# Nanobody mutations against a stress-response A/B barrel protein

The target was the stress-response A/B barrel domain-containing protein from Dissophora globulifera.

Target sequence: MTIAHVVLLKVKPSVSEEKAQEILKALADLREKLPKGVMQSVHLGTNFADHNQGFTHSFTMTFKTKEDLEFYNVSEVHQDVAKNLVFPNIDDVLAVDYNVVDYSYPLI

Starting nanobody, numbered sequentially along the chain: QVQLVESGGGLVQPRGSLRLSCAASGFTISSYYMSWYRQAPGKEREMVSTISKSGRFTNYSDSVKGRFTISRDNAKNTVYLHMNSLKPEDTAVYYCNAFSYRPDPWGQGTQVTVSS

A model of the two together, with the target as the first chain:
């Protein structure tokens, strides 16, 4: 069952957009640094919503299983990016993890 | 106020064992992935081990796999590192840390010295 891992970042106002994009690039690169098939997909960008509560950027990753998400979370490559690039440059983070639900109707 | 207090270090002979403890106060570790790091003189702080919120998933650096075991007791708000088959290369100050977006709550660490 596919797992969605959605993260909103509140990047510090003092951090340039260039630096913020560097951080997003490092997060995107994790897919290739993990064993093949752990992270199915990653996409990310700058938040342009009006009702954003100060969250400036976001990324979404998908995993085949909860076990793959847990492997990612404890992996050294993820921990290093988080501690060295993400956490020093943000004021807040919000994460949402859910099992993807498909509302498909049968074809006749 | 957030604090992490490491303890259980000491001087030990090669192939000896130690159990390190990390007591947290000011926050509840059950909400966080918890890690052990170490820093040898003149070296960068490096990850040793990480444990998931429930304790179900763990990871270890290659240098300690099979010798060290991380565990947590969420009811006691404490993380442990059981170190077996210790080598002189394991000599370092050991730190625990929460995986948190707030300023990292590093403690003073606990010194582990493995005699050569």
């Amino acid at each position: 069952m596919t797992i969605a891992h959605v993260v909103l970042l509140k990047v510090k106002p003092s951090v340039s957009e260039e630096k913020a994009q560097e951080i997003l690039k490092a997060l995107a690169d994790l897919r290739e640094k993990l064993p093949k098939g752990v992270m199915q997909s990653v996409h990310l960008g700058t938040n342009f919503a009006d009702h954003n509560q100060g969250f400036t950027h976001s990324f979404t990753m998908t995993f085949k299983t909860k076990e793959d998400l847990e492997f990612y979370n404890v992996s050294e490559v993820h921990q290093d990016v988080a501690k060295n690039l993400v956490f020093p440059n943000i004021d807040d983070v919000l994460a949402v993890d859910y099992n993807v639900v498909d509302y498909s109707y049968p074809l006749i | 106020q957030v604090q992490l207090v490491e303890s259980g270090g000491g001087l030990v002979q090669p192939r000896g064992s130690l159990r390190l403890s990390c007591a947290a106060s000011g926050f509840t570790i059950s909400s966080y992935y918890m890690s052990w790091y170490r820093q040898a003189p003149g070296k960068e702080r490096e990850m040793v081990s990480t444990i998931s919120k429930s304790g179900r998933f763990t990871n270890y650096s290659d240098s300690v796999k099979g010798r060290f075991t991380i565990s947590r007791d969420n009811a006691k708000n404490t993380v442990y590192l059981h170190m077996n088959s210790l080598k002189p290369e394991d000599t370092a100050v050991y730190y625990c840390n929460a995986f948190s977006y707030r300023p990292d709550p590093w403690g003073q660490g606990t010194q582990v010295t493995v005699s050569s």

All structures and binding changes here came from a computational model's assessment of predicted interfaces, and none was measured.

## Mutant 1: Phe99 to Gly

Once Phe99 to Gly was in the sequence, predicted affinity was about unchanged from the starting nanobody, which remained the reference. The mutation removed an aromatic side chain from CDR3. Neither version could be placed reliably on the target, so the tie said little about the ring's value.

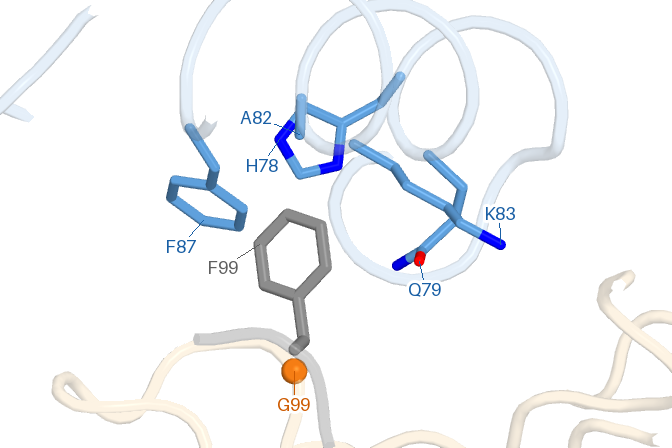
Binder Phe99 to Gly with target His78, Gln79, Ala82, Lys83 and Phe87, showing the old side chain in gray, the new in orange and the target's residues in blue. Only one of the repeated predictions is pictured each time, with dashes for its possible hydrogen bonds; only those that persist from model to model count as bonds in the text.

## Mutant 2: Phe57 to Pro

Swapping Phe57 to Pro left the nanobody a weaker predicted binder, and the reference stayed. Proline restricts the backbone and might have distorted CDR2, but with both binding modes uncertain, no contact could explain the decline.

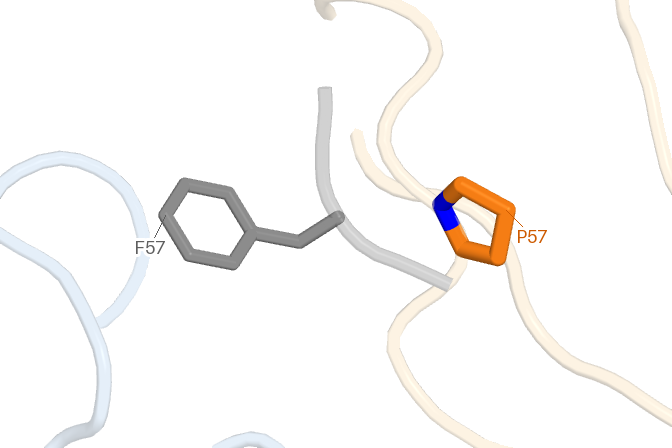
Binder Phe57 to Pro, with the old binder laid onto the new pose and no target residue close enough to draw.

## Mutant 3: Phe57 to Tyr and Tyr101 to Gln

Introducing Phe57 to Tyr and Tyr101 to Gln gave an improvement in predicted binding, and this mutant became the reference. The model now settled on a binding mode, with Tyr57 in CDR2 lying against the target's helical Glu67 and Glu70. Tyrosine plausibly suited these glutamates, since its ring can cover their methylene groups while its hydroxyl tolerates their charged tips. Gln101 in CDR3 made no consistent target contact. The mutations came together, so neither could take the credit alone.

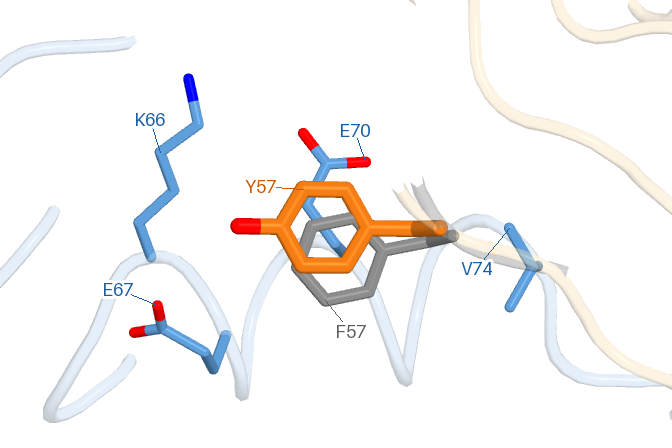
Binder Phe57 to Tyr with target Lys66, Glu67, Glu70 and Val74.

## Mutant 4: Tyr57 to Arg

Our calculations indicated that Tyr57 to Arg strongly disfavored complex formation, and it was dropped. Tyr57 had rested on target Glu67 and Glu70, whereas the arginine mutant had no dependable placement. A positive charge might seem a natural partner for two glutamates, but the result suggested that the ring's shape mattered more.

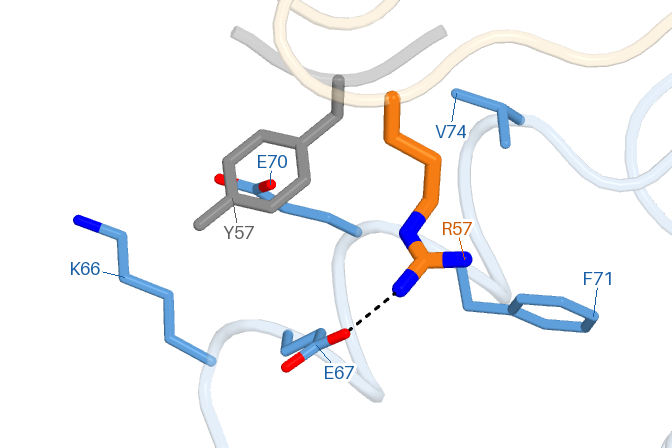
Binder Tyr57 to Arg with target Lys66, Glu67, Glu70, Phe71 and Val74.

## Mutant 5: Tyr33 to Leu

With Tyr33 to Leu in the sequence, predicted affinity was higher, and this became the reference. In CDR1, Tyr33 had hydrogen-bonded to target Glu70 and Asn73 and pressed against Asn73 and Val74. Leucine kept only the packing against Asn73, but binder Thr50 gained packing and a hydrogen bond with target Gln79. The smaller side chain may have let the nanobody seat better on this helical surface, outweighing the lost bonds.

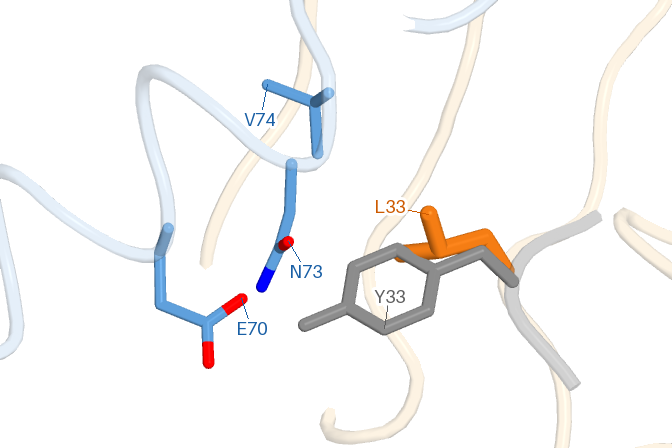
Binder Tyr33 to Leu with target Glu70, Asn73 and Val74.

## Mutant 6: Leu33 to Val

Swapping Leu33 to Val made the nanobody a much weaker predicted binder, so leucine was kept. Leu33 had leaned on target Asn73, and with valine the binding mode became uncertain. Valine is shorter and branches next to the backbone, so it may have failed to reach. Together with the tyrosine result, this suggested a preference for intermediate size.

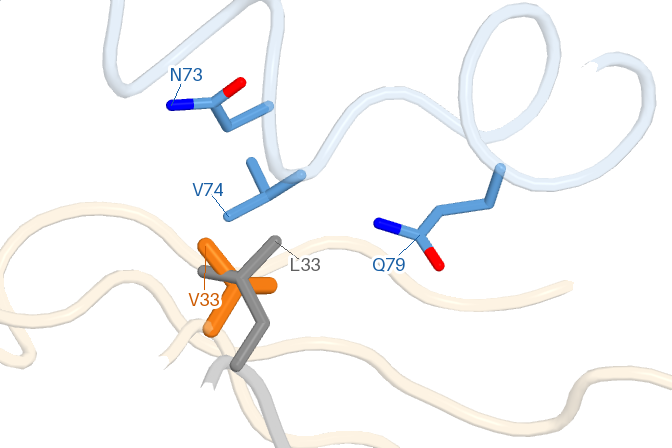
Binder Leu33 to Val with target Asn73, Val74 and Gln79.

## Mutant 7: Tyr57 to Arg with Leu33 present

Introducing Tyr57 to Arg into the Leu33 reference brought a steep decline in predicted binding, and it was discarded. In this reference, Tyr57 hydrogen-bonded to target Glu67 as well as lying against Glu67 and Glu70. Arginine again left the complex poorly defined, so the preference for tyrosine held in both backgrounds.

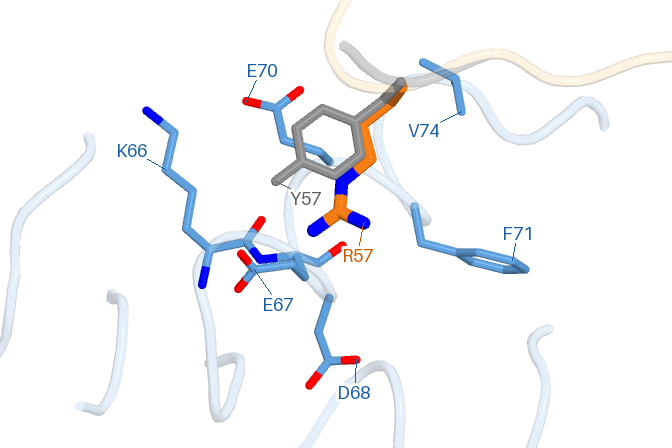
Binder Tyr57 to Arg, laid onto the earlier design's pose, with target Lys66, Glu67, Asp68, Glu70, Phe71 and Val74.

## Mutant 8: Ile51 to Met and Ser52 to Pro

The calculations indicated that Ile51 to Met with Ser52 to Pro strongly disfavored the complex, and neither was retained. Both original CDR2 residues had only grazed target Val74, with Ser52 also brushing Glu70. The mutant had no reliable placement. Such light contacts hardly explained the loss. A change in loop shape was possible, but the two mutations could not be separated.

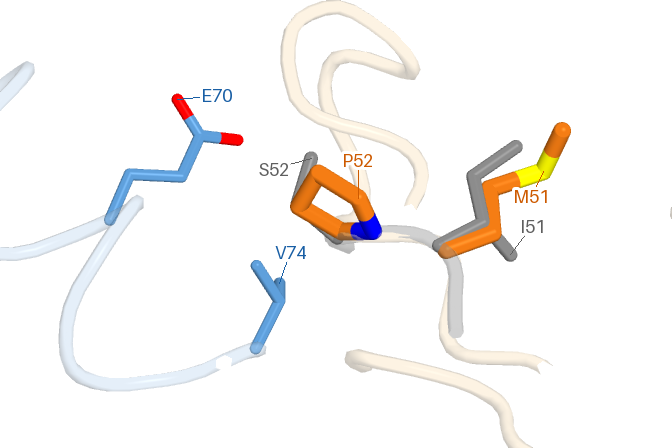
Binder Ser52 to Pro and Ile51 to Met with target Glu70 and Val74.

## Mutant 9: Ser52 to Arg

Once Ser52 to Arg was in place, predicted affinity was far lower, and the reference stood. Serine had sat at the margin of target Glu70 and Val74, and arginine left no well-defined complex. The position may have had room only for a small residue, however attractive the nearby negative charge.

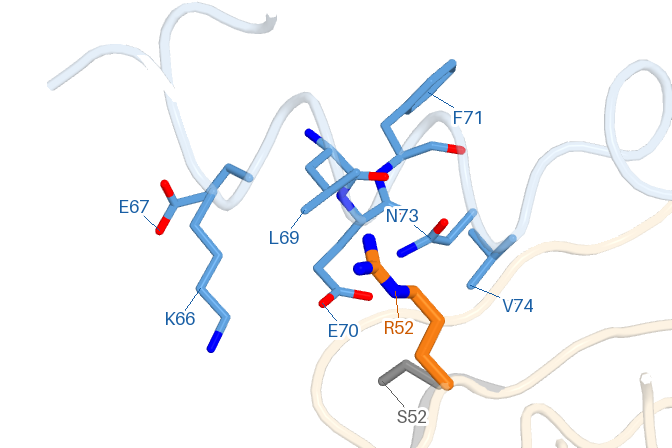
Binder Ser52 to Arg, laid onto the earlier design's pose, with target Lys66, Glu67, Leu69, Glu70, Phe71, Asn73 and Val74.

## Mutant 10: Tyr57 to His

Exchanging Tyr57 to His left a much weaker predicted binder, so tyrosine stayed. The model could no longer place the nanobody with confidence. Histidine is aromatic and can form hydrogen bonds, but its smaller ring probably could not both cover target Glu67 and Glu70 and reach the Glu67 carboxylate as tyrosine had.

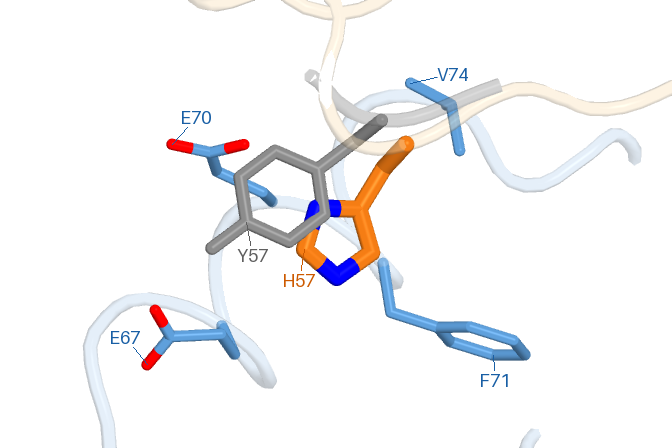
Binder Tyr57 to His with target Glu67, Glu70, Phe71 and Val74.

## Mutant 11: Tyr57 to His and Thr58 to Tyr

Introducing Tyr57 to His with Thr58 to Tyr produced a large decline in predicted binding, and both were dropped. The mutations removed the tyrosine on target Glu67 and Glu70 and enlarged a CDR2 neighbor that had only skimmed Val74. No dependable binding mode emerged. His57 alone had already been very costly, so this showed only that a tyrosine next door did not rescue it.

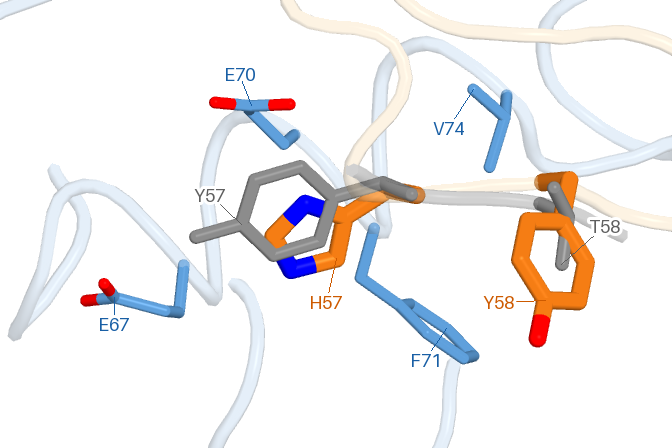
Binder Tyr57 to His and Thr58 to Tyr with target Glu67, Glu70, Phe71 and Val74.

## Mutant 12: Tyr57 to Phe and Asn97 to Ser

By our calculations, Tyr57 to Phe with Asn97 to Ser strongly disfavored complex formation, and the reference was unchanged. Phenylalanine lacked the hydroxyl for bonding to target Glu67, and serine shortened the CDR3 residue that had hydrogen-bonded to target Lys83. The mutant's placement was uncertain. Either loss could have been responsible, so the hydroxyl's own value remained unsettled.

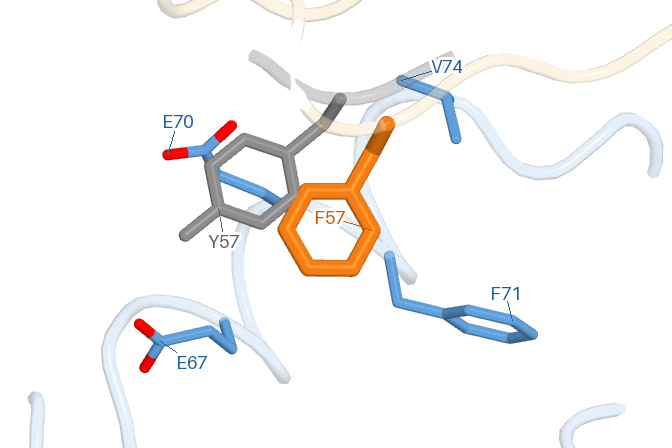
Binder Tyr57 to Phe with target Glu67, Glu70, Phe71 and Val74.

## Mutant 13: Ser100 to Val

With Ser100 to Val in the sequence, predicted affinity was much lower, and serine was kept. Ser100 had made only glancing contact with Phe87 in a target loop, and the valine mutant had no trustworthy placement. That contact did not explain the drop, though a branched, nonpolar residue might have disturbed the shape of CDR3.

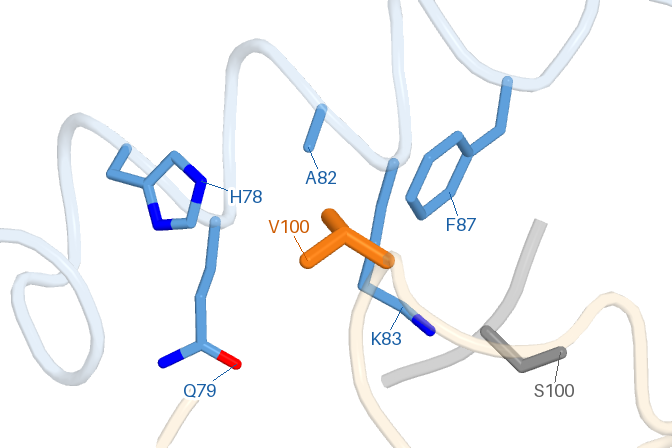
Binder Ser100 to Val, laid onto the earlier design's pose, with target His78, Gln79, Ala82, Lys83 and Phe87.

## Mutant 14: Pro103 to Leu

Swapping Pro103 to Leu made the nanobody a stronger predicted binder, and this became the reference. Neither residue touched the target consistently, but binder Gln101 gained packing against target Ile90. The benefit therefore seemed indirect: removing proline's backbone constraint may have let CDR3 settle against that target loop.

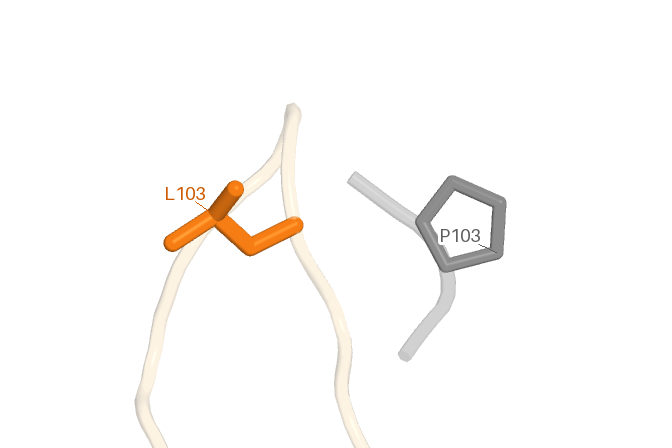
Binder Pro103 to Leu, with the old binder laid onto the new pose and no target residue close enough to draw.

## Mutant 15: Gln101 to Trp

Introducing Gln101 to Trp gave a decline in predicted binding, so glutamine stayed. Gln101 had nestled against target Phe87, Ile90 and Val93 and hydrogen-bonded to the Ile90 backbone. Tryptophan kept only Val93 from that set and added Ala82 and Val86. Binder Asp104 picked up contact with target Phe87, while binder Phe99 lost its packing against target His78 and Gln79. Although the patch was largely hydrophobic, the bulky ring appeared to cost a backbone bond and displace a useful neighbor.

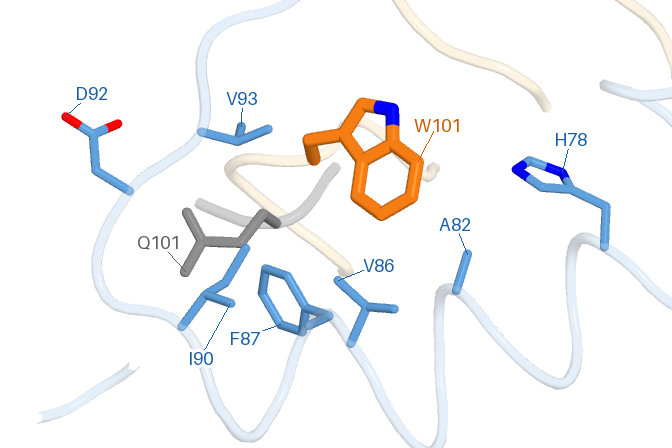
Binder Gln101 to Trp with target His78, Ala82, Val86, Phe87, Ile90, Asp92 and Val93.

## Mutant 16: Ile51 to Val and Gln101 to Trp

The calculations indicated that Ile51 to Val with Gln101 to Trp disfavored the complex, and neither was carried forward. Val51 grazed target Val74 just as isoleucine had. Trp101 again lay against target Ala82, Val86 and Val93, with the same lost backbone bond and the same shifts at binder Phe99 and Asp104. Binder Leu33 also came away from target Asn73. Tryptophan probably accounted for much of the decline, having caused one on its own.

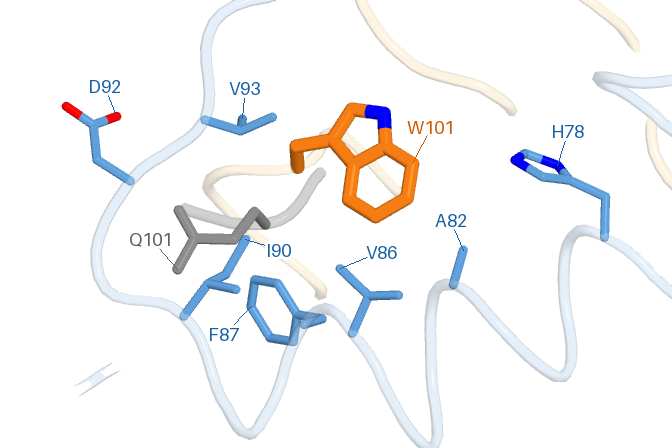
Binder Gln101 to Trp with target His78, Ala82, Val86, Phe87, Ile90, Asp92 and Val93.

## Mutant 17: Asn59 to Ile

Once Asn59 to Ile was in the sequence, predicted affinity was lower, and asparagine was retained. Both CDR2 residues lay against target Val74, but only asparagine could hydrogen-bond to its backbone.

The effects spread across the interface. Binder Leu33 gained packing with target Val74, and binder Tyr37 and Ser52 gained hydrogen bonds to target Lys83 and Glu70, respectively. Binder Ser35 and Asn97 lost their respective bonds to target Gln79 and Lys83, and binder Gln101 left target Val93. The backbone bond may have held the nanobody in a better alignment than the new contacts could provide.

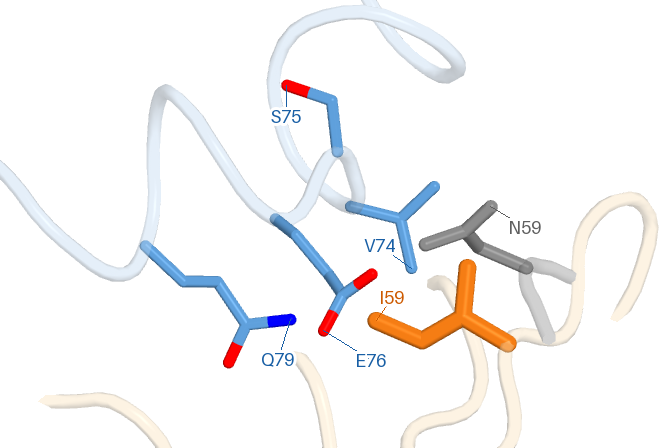
Binder Asn59 to Ile with target Val74, Ser75, Glu76 and Gln79.

## The best design

Mutant 14 was the best overall, with a confidently modelled interface and far better predicted binding than the start. It carried Tyr33 to Leu, Phe57 to Tyr, Tyr101 to Gln and Pro103 to Leu.

Final sequence: QVQLVESGGGLVQPRGSLRLSCAASGFTISSYLMSWYRQAPGKEREMVSTISKSGRYTNYSDSVKGRFTISRDNAKNTVYLHMNSLKPEDTAVYYCNAFSQRLDPWGQGTQVTVSS

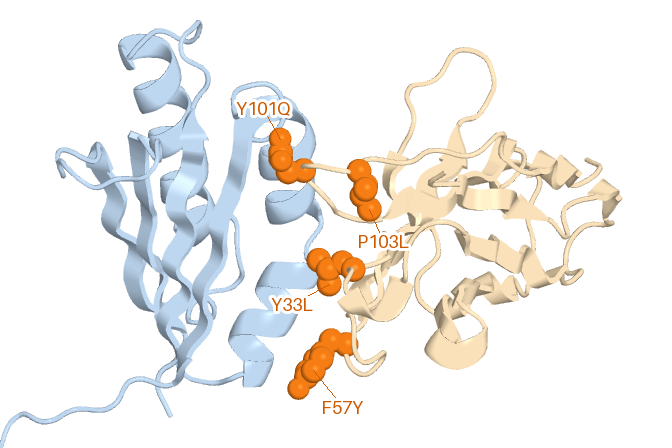
The whole final complex, with the target in pale blue, the binder in pale orange and side chains that differ from the start as orange spheres.

## What the predictions favored for this target

Along the target's helical surface, the predictions favored binder Tyr57 over Glu67 and Glu70, a medium-sized Leu33 against Asn73, and Asn59 with an amide for the Val74 backbone. The modelled interface also used small hydroxyl residues, binder Ser35 and Thr50, to bond with target Gln79. Framework Met47 lay against target Glu76 and Gln79, and binder Asn97 bonded to target Lys83. Of these four, only Asn97 was mutated, and never alone.

In CDR3, the Phe99 ring spanned target His78, Gln79, Ala82, Lys83 and Phe87, although it was only tested before a binding mode had emerged. Position 101 favored a slender glutamine that could fit against target Phe87, Ile90 and Val93 while bonding to the Ile90 backbone. The untested binder Arg102 formed a salt bridge with Asp92 on a target strand, and leucine was preferred to proline at 103 despite making no steady contact.

The predictions argued against arginine at binder positions 52 and 57 despite the nearby glutamates, and against histidine or proline at 57. They also disfavored valine at 33 or 100, tryptophan at 101 and isoleucine at 59. Overall, they favored well-fitted side chains and hydrogen bonds to the target's backbone over added charge or hydrophobic bulk.